Interface edits in an antibody Fv designed against AlpA

The target is the putative DNA-binding transcriptional regulator AlpA from Microbacteriaceae.

Target sequence (residues cited without a prefix): MAQRTTPAGGEPAPLDPTRLDLTADGAPIMWTVEETAAFLGLTRHTLDVWRSSKAGGPVYVKIAGNRVRYFPADVRDWLIAQRRGS

Starting Fv (heavy chain H: and light chain L:, each numbered sequentially): VH: EVQLVESGGGVVQPGRSLRLSCAASGFTFSDYFMHWVRQAPGKGPEWVAVIDPRGSSTHSADSVKGRFTISRDNSFNTLYLQMNSLGPEDTAVYYCARVSARDDDDDDDDSRWFWGQGTLVTVSS VL: QSVLTQPPSVSGAPGQRVTISCTGSSSNIGFGAVVHWYQQLPGRAPKLLIFDNNKRPSGVPDRFSGSKSGTSASLAITGLQTEDEAYYYCQSMDISLIEQVFGGGTKVTVL

Backbone model:
Amino acid sequence: MAQRTTPAGGEPAPLDPTRLDLTADGAPIMWTVEETAAFLGLTRHTLDVWRSSKAGGPVYVKIAGNRVRYFPADVRDWLIAQRRGS
Amino acid sequence: EVQLVESGGGVVQPGRSLRLSCAASGFTFSDYFMHWVRQAPGKGPEWVAVIDPRGSSTHSADSVKGRFTISRDNSFNTLYLQMNSLGPEDTAVYYCARVSARDDDDDDDDSRWFWGQGTLVTVSS
Amino acid sequence: QSVLTQPPSVSGAPGQRVTISCTGSSSNIGFGAVVHWYQQLPGRAPKLLIFDNNKRPSGVPDRFSGSKSGTSASLAITGLQTEDEAYYYCQSMDISLIEQVFGGGTKVTVL
């Protein structure tokens, strides 16, 4: 399991393993940057800028070759946090 | 060519259930987020639900939450909408829509949102 | 009661320019959500006209253009043609509702 990162810094809250979506083989399902952007109604560029500037966005992981992935549960938690802060 | 064909609409009494299907062809169905959107006569569209490419994560509009369930079967390239406890406010044309996960350059001919032809649901006593 | 507000109608003569506004809020367009635009002919499904604020799908003429600023977006049609008479509506994600939201639609009339 790749290390999860909060874009603004600090340690991300632990992700409850029961909230992970799994493949048939039991591996965690993760979204690409493009899939995450499509779900959020944003562009991949916006997510990339948020990560590089540490300005916001969902908790992410880096996997082999520095590829960025998102757990769906982390994306939903981030959305809920934006909703409450509005 | 990309095709989305909805079916399962009809006239039902209030309180009844319907299940809509959307048959997909012409693309790799399992790569895409899929949505249901409805449009009541004479009104603009209203979003209903989304399901991720793998069928593991879903979200629905507050107006249908608890009554409607989106699902998919990637082995049969089919999207579903189970609609329970239907009321007159659910009368609409129901569309399935594909949303591209790709954010490609000027050569990307895939639409961000591609809509099917729709199927009419009428809830009438 | 659409979350995104559009004028009910606009009109123009053939060859003229018309614009359609789409006014949102800080929870949708103003948050940075992309705007999509659709053309809908009577009895037809909506057809994607503009995506990601200003990009055209293949086959859409360059006389259609989109822009976004602040909490609002705009669709422009230049060189208006009789076949452009249709309903047009905008779409964006709203993070407060956690829903895709649409405008109520604008009828374009060609005089």

All structures and binding outcomes described here are computed predictions, and none comes from an experiment.

The first variant is H:S56N/H:R102K. H:S56 in CDR-H2 grazes D21 and I29, and H:R102 in CDR-H3 grazes E34. Introducing these edits gives looser predicted binding, so the starting design remains the parent sequence. H:N56 rests against D21 and I29 and hydrogen-bonds to the L22 backbone, while H:K102 stays marginal. These contacts do not explain the loss.

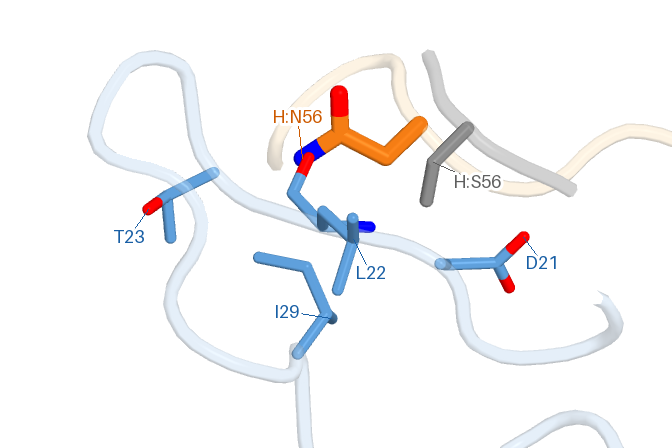
H:S56N near D21, L22, T23 and I29, with the old side chain in gray, the new one in orange and target residues in blue. Throughout, dashed lines are the polar contacts of just the one model drawn; the description keeps to bonds found in a majority of the models.

In H:V50I/L:I95M/L:S96L/L:I98E, the CDR-H2 residue being replaced only brushes F39. In CDR-L3, L:I95 contacts L79, the L:S96 backbone hydrogen-bonds to R83, and L:I98 contacts L79 and R83. For this variant, the predicted strength of binding shrinks. H:I50 meets F39, L:M95 adds Q82 and L:L96 leans on R83, but L:E98 keeps only L79. A carboxylate beside that leucine may be costly, although its effect is not isolated.

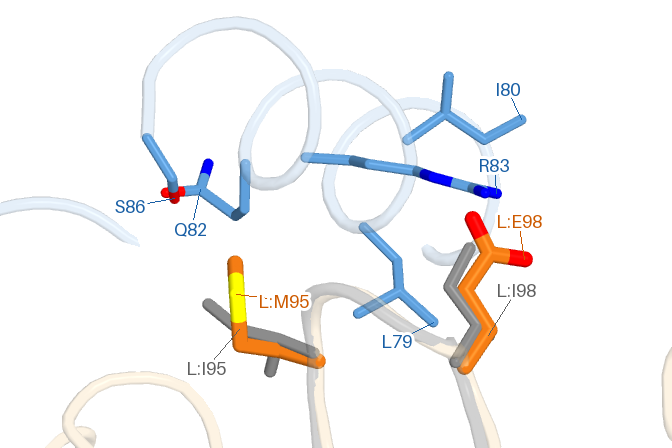
L:I95M and L:I98E with L79, I80, Q82, R83 and S86.

L:I95D replaces the isoleucine lying against L79, on a target helix. Computationally, this binder compares very unfavorably with the parent sequence. It cannot be placed reliably on the target, plausibly because aspartate removes a hydrophobic contact and is expensive to desolvate next to leucine.

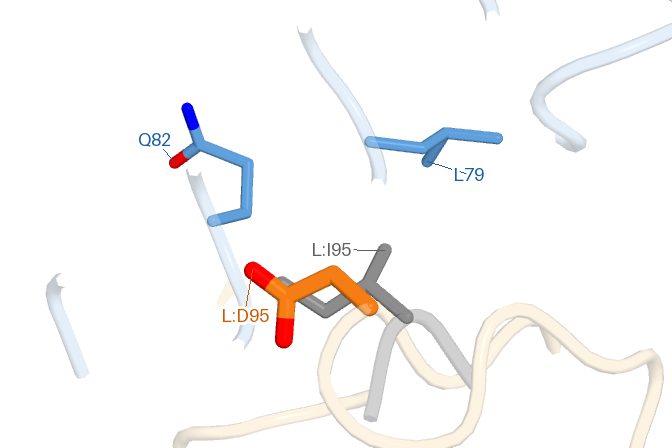
L:I95D beside L79 and Q82.

L:M93Y/L:S96H changes the CDR-L3 methionine touching L40 and G41, and the serine whose backbone binds R83. The predicted outcome, relative to the parent sequence, is a loss. L:Y93 adds L79, while L:H96 keeps the backbone bond, lies against R83 and hydrogen-bonds to the Q82 backbone. The added contacts leave the result unexplained, though partial burial of the tyrosine hydroxyl is a possible cost.

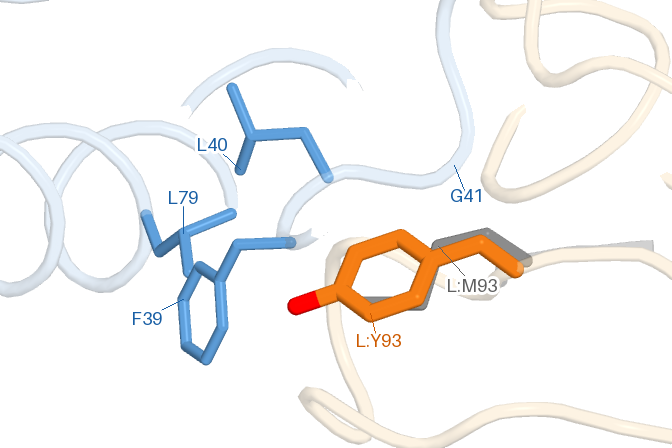
L:M93Y with F39, L40, G41 and L79.

H:D52F replaces a CDR-H2 aspartate that touches and hydrogen-bonds to W31. Modelling suggests better binding, and the variant becomes the parent sequence. H:F52 covers W31, E35 and F39. Around it, H:S57 gains a hydrogen bond to W31, H:S56 takes over I29 from H:R54, and H:F33 trades W31 and F39 for A38. A ring probably suits this aromatic patch better than an acid, particularly with E35 nearby.

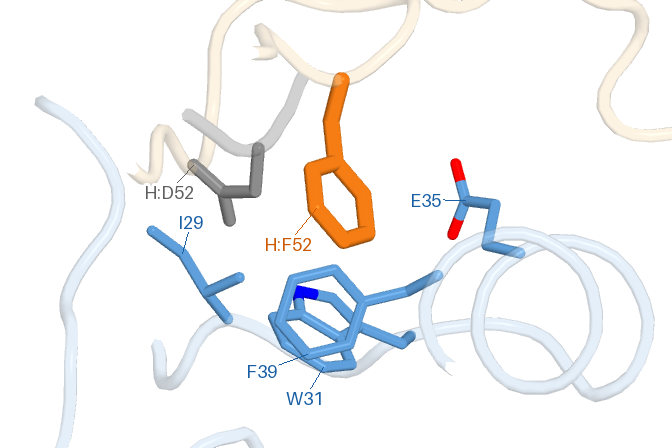
H:D52F with I29, W31, E35 and F39.

H:F33S/H:F52V/H:A101L/L:F31H alters both chains. H:F33 in CDR-H1 contacts E35 and A38, H:F52 covers the W31 patch, H:A101 in CDR-H3 skims E34 and E35, and L:F31 in CDR-L1 meets L42, W50, W78 and Q82. With these edits, much looser binding is predicted. No dependable arrangement of the complex emerges. Removing so much aromatic packing is a likely cause, but no single edit can be blamed.

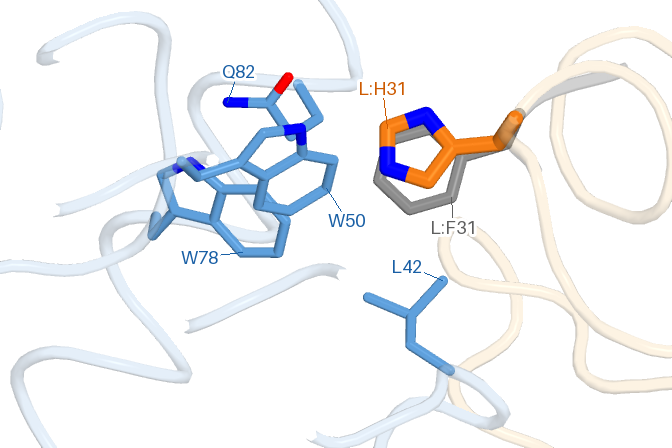
L:F31H with L42, W50, W78 and Q82, the variant superposed on the earlier design's pose.

H:F52E/H:S56F replaces the ring on W31, E35 and F39 and the serine against I29. The computed strength of binding falls sharply. H:E52 scarcely reaches W31, H:F56 contacts T23 and I29, and H:S57 leaves W31 to hydrogen-bond with R76. As with the original aspartate, an acid at H:52 appears poorly matched to this patch, and a ring at H:56 does not make up the difference.

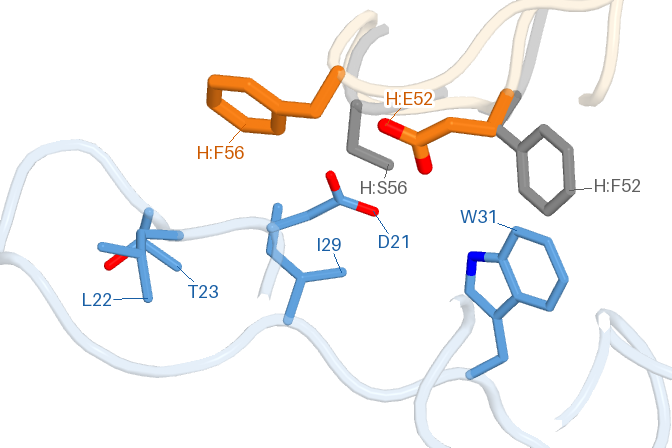
H:S56F and H:F52E with D21, L22, T23, I29 and W31, the old binder superposed on the new pose.

L:F31P removes the ring contacting L42, W50, W78 and Q82. In the calculation, this binder fares far worse than the parent sequence. L:P31 retains only a glancing contact with W50. The lost hydrophobic packing probably accounts for this, and proline may also distort CDR-L1.

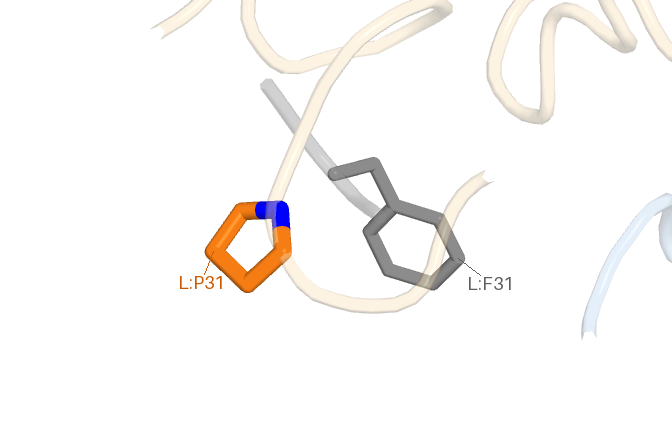
L:F31P, the old binder superposed on the new pose, with no target residue near enough to draw.

H:S57I/L:I95V changes the CDR-H2 serine that touches and hydrogen-bonds to W31, and the isoleucine now against L79 and Q82. The predicted outcome is a large loss, with no trustworthy placement on the target. Isoleucine lacks the serine hydroxyl and valine has a shorter reach toward L79, so either edit could contribute.

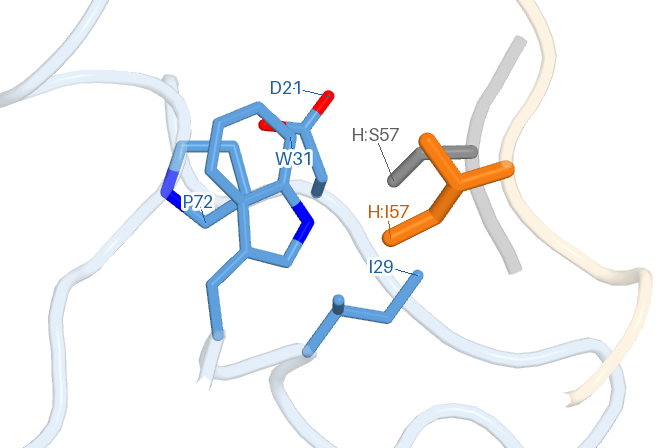
H:S57I with D21, I29, W31 and P72.

H:S57H changes only that serine beside W31. Modelling suggests much poorer binding. H:H57 hydrogen-bonds to D21 and R76 and contacts W31 and P72, but the hydrogen bond to W31 disappears, H:F52 loses E35 and L:I98 loses F39. The larger side chain may unsettle the surrounding fit by more than its new bonds repay.

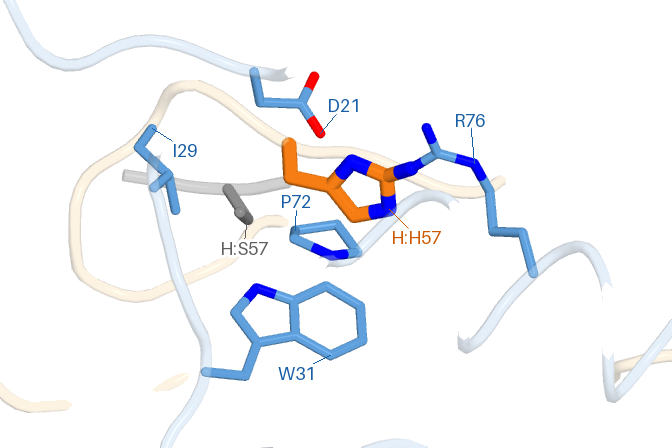
H:S57H with D21, I29, W31, P72 and R76.

H:F52Y/L:S96G adds a hydroxyl to the ring on W31, E35 and F39, and removes the side chain where CDR-L3 makes its backbone bond to R83. Introducing the pair gives far looser predicted binding, and the geometry of the complex is uncertain. Glycine may make the loop too flexible, or the tyrosine may need different surroundings; the pair does not separate these possibilities.

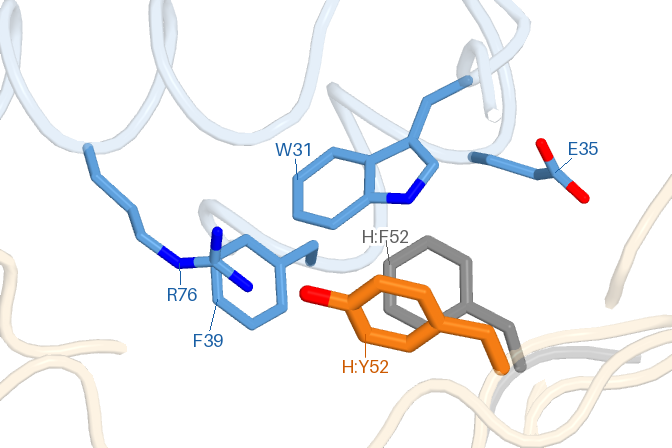
H:F52Y with W31, E35, F39 and R76, the variant superposed on the earlier design's pose.

L:M93F/L:S96H replaces the methionine on L40 and G41 and the serine bonded through its backbone to R83. The predicted strength of binding grows, and both edits enter the parent sequence. L:F93 keeps L40 and G41, while L:H96 keeps the backbone bond, rests on R83 and hydrogen-bonds to S86. H:V50 also closes onto F39. The contrast with L:M93Y/L:S96H hints that L:93 prefers a ring without a hydroxyl, although that earlier variant also lacks H:D52F.

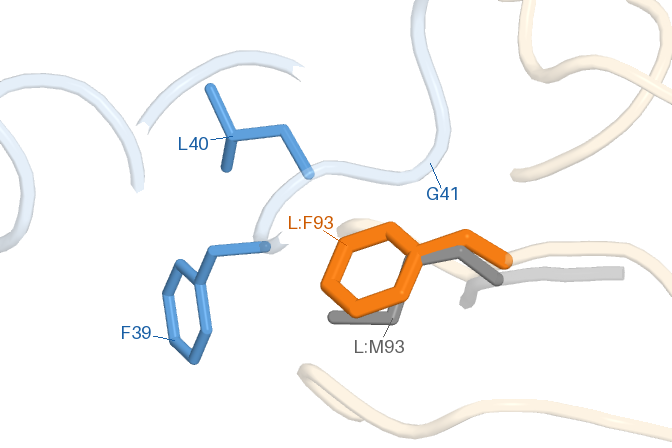
L:M93F with F39, L40 and G41.

H:V99L enlarges a CDR-H3 residue that has no persistent target contact. Computationally, this binder compares very unfavorably with the parent sequence. H:L99 reaches A38, but H:V50 loses F39. In this setting, the longer side chain may prop apart neighboring surfaces.

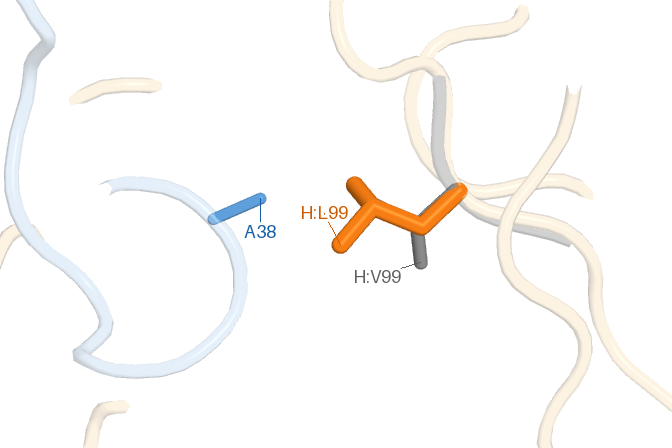
H:V99L beside A38.

H:S57R/L:A33T/L:V34E/L:I98K introduces several charges. H:S57 hydrogen-bonds to W31 and L:I98 contacts F39 and L79; in CDR-L1, L:A33 brushes G41 and L42, and L:V34 shares a backbone-to-backbone hydrogen bond with G41. The computed outcome is a large loss, and no reliable complex is obtained. Charged groups probably fit poorly against these largely nonpolar surfaces.

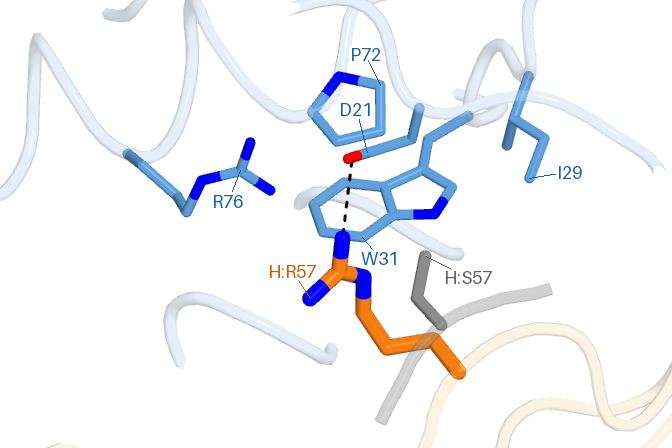
H:S57R with D21, I29, W31, P72 and R76.

H:F33V/L:A33D/L:F93Y/L:L97G changes, respectively, the ring on E35 and A38, the alanine near G41 and L42, the ring on L40 and G41, and a CDR-L3 leucine without lasting target contact. Modelling suggests much poorer binding and leaves the binding mode unresolved. Reduced packing, polar groups near L40 to L42 and a more flexible loop are all possible causes.

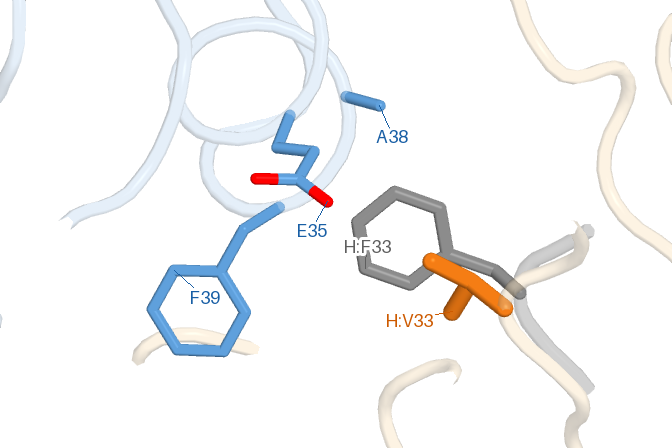
H:F33V with E35, A38 and F39, the variant superposed on the earlier design's pose.

H:G55S/L:A33F replaces a CDR-H2 glycine with no stable target contact and the alanine grazing G41 and L42. With this pair, far looser binding is expected. L:F33 covers L40, G41 and L42, while H:S55 just reaches D21 and I29. The binder shifts: H:F33 moves from A38 to W31 and F39, H:R54 bonds to the M30 backbone, H:V50 loses F39 and H:F52 loses E35. Serine may strain the loop, or the other residues may suit the shifted pose poorly.

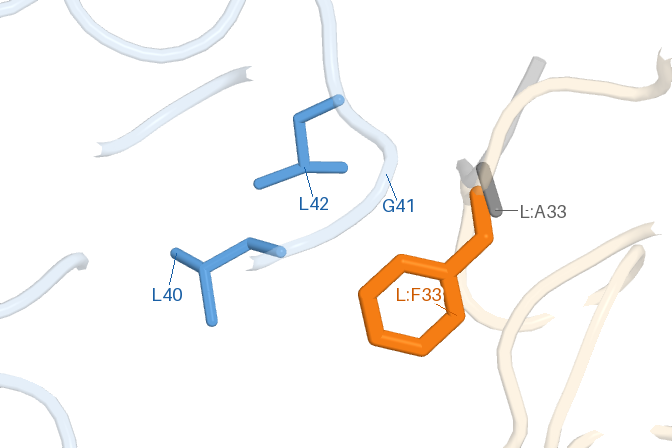
L:A33F with L40, G41 and L42.

In H:S56L/L:F31L/L:H96D/L:Q100L, the outgoing H:S56 touches I29, L:F31 contacts L42, W50 and W78, L:H96 engages R83 and S86, and L:Q100 in CDR-L3 skims A38 and F39. The predicted strength of binding drops steeply. H:L56 keeps I29, but L:L31 and L:L100 make no sustained contact, and L:D96 retains only the backbone bond to R83. H:V50 and L:I98 also lose F39. Loss of the L:31 ring is a plausible contributor, consistent with L:F31P.

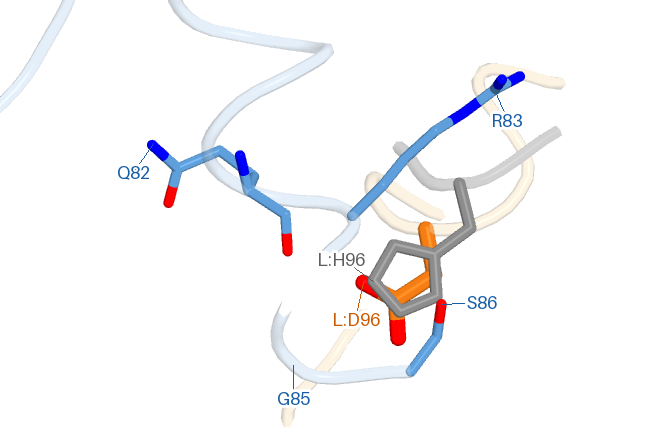
L:H96D with Q82, R83, G85 and S86.

H:F29V/H:F52Y/H:V99L/L:A33F changes H:F29 in CDR-H1 and H:V99, neither in regular contact with the target, along with the ring on W31, E35 and F39 and the alanine near G41 and L42. Computationally, this binder compares favorably with the parent sequence and replaces it. H:Y52 contacts W31, F39 and P72, H:L99 reaches A38, and L:F33 covers L40, G41 and L42; H:V29 stays out of the interface. The pose shifts, with H:F33 leaving A38 for W31 and F39 and H:R54 bonding to the M30 backbone, while H:V50 loses F39 and H:S56 loses I29. Apart from H:F29V, each edit also occurs in a variant predicted to bind far worse, so they probably depend on one another. H:L99 may, for example, fill the space that H:F33 vacates at A38.

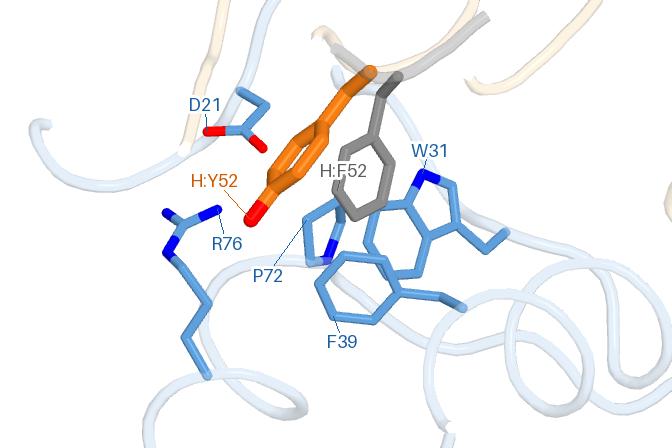
H:F52Y with D21, W31, F39, P72 and R76, the old binder superposed on the new pose.

The best design carries H:F29V/H:D52Y/H:V99L/L:A33F/L:M93F/L:S96H. Its interface is modelled with confidence, and it is predicted to bind far better than the starting Fv.

Final sequence: VH: EVQLVESGGGVVQPGRSLRLSCAASGFTVSDYFMHWVRQAPGKGPEWVAVIYPRGSSTHSADSVKGRFTISRDNSFNTLYLQMNSLGPEDTAVYYCARLSARDDDDDDDDSRWFWGQGTLVTVSS VL: QSVLTQPPSVSGAPGQRVTISCTGSSSNIGFGFVVHWYQQLPGRAPKLLIFDNNKRPSGVPDRFSGSKSGTSASLAITGLQTEDEAYYYCQSFDIHLIEQVFGGGTKVTVL

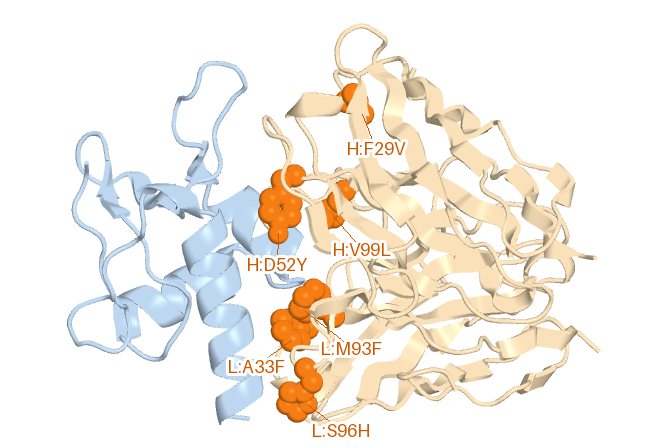
The whole final complex, with the target in pale blue, the binder in pale orange and side chains that differ from the start as orange spheres.

The predictions favor aromatic side chains at H:33 and H:52 over W31 and F39. At the edge of this patch, H:R54 forms a salt bridge with E35 and bonds to the M30 backbone. A small polar residue is favored at H:57, where serine hydrogen-bonds to D21 in the final model. Along A38 to L42, the best design combines leucine at H:99, phenylalanine at L:33 and the L:V34 backbone bond to G41, although the larger side chains are favored only in the full combination with H:V29 and H:Y52.

On the helix spanning W78 to R83, the predictions favor phenylalanine at L:31 against W78 and Q82, nonpolar L:F93, L:I95 and L:I98 around L79, and histidine at L:96 against R83 and S86. They disfavor acids at H:52 and L:95, bulk at H:57 and removal of the L:31 ring. Less directly, they count against charge at L:98, tyrosine at L:93 and glycine at L:96 or L:97. Overall, they favor hydrophobic side chains that fit together in one pose over added contacts that displace their neighbors.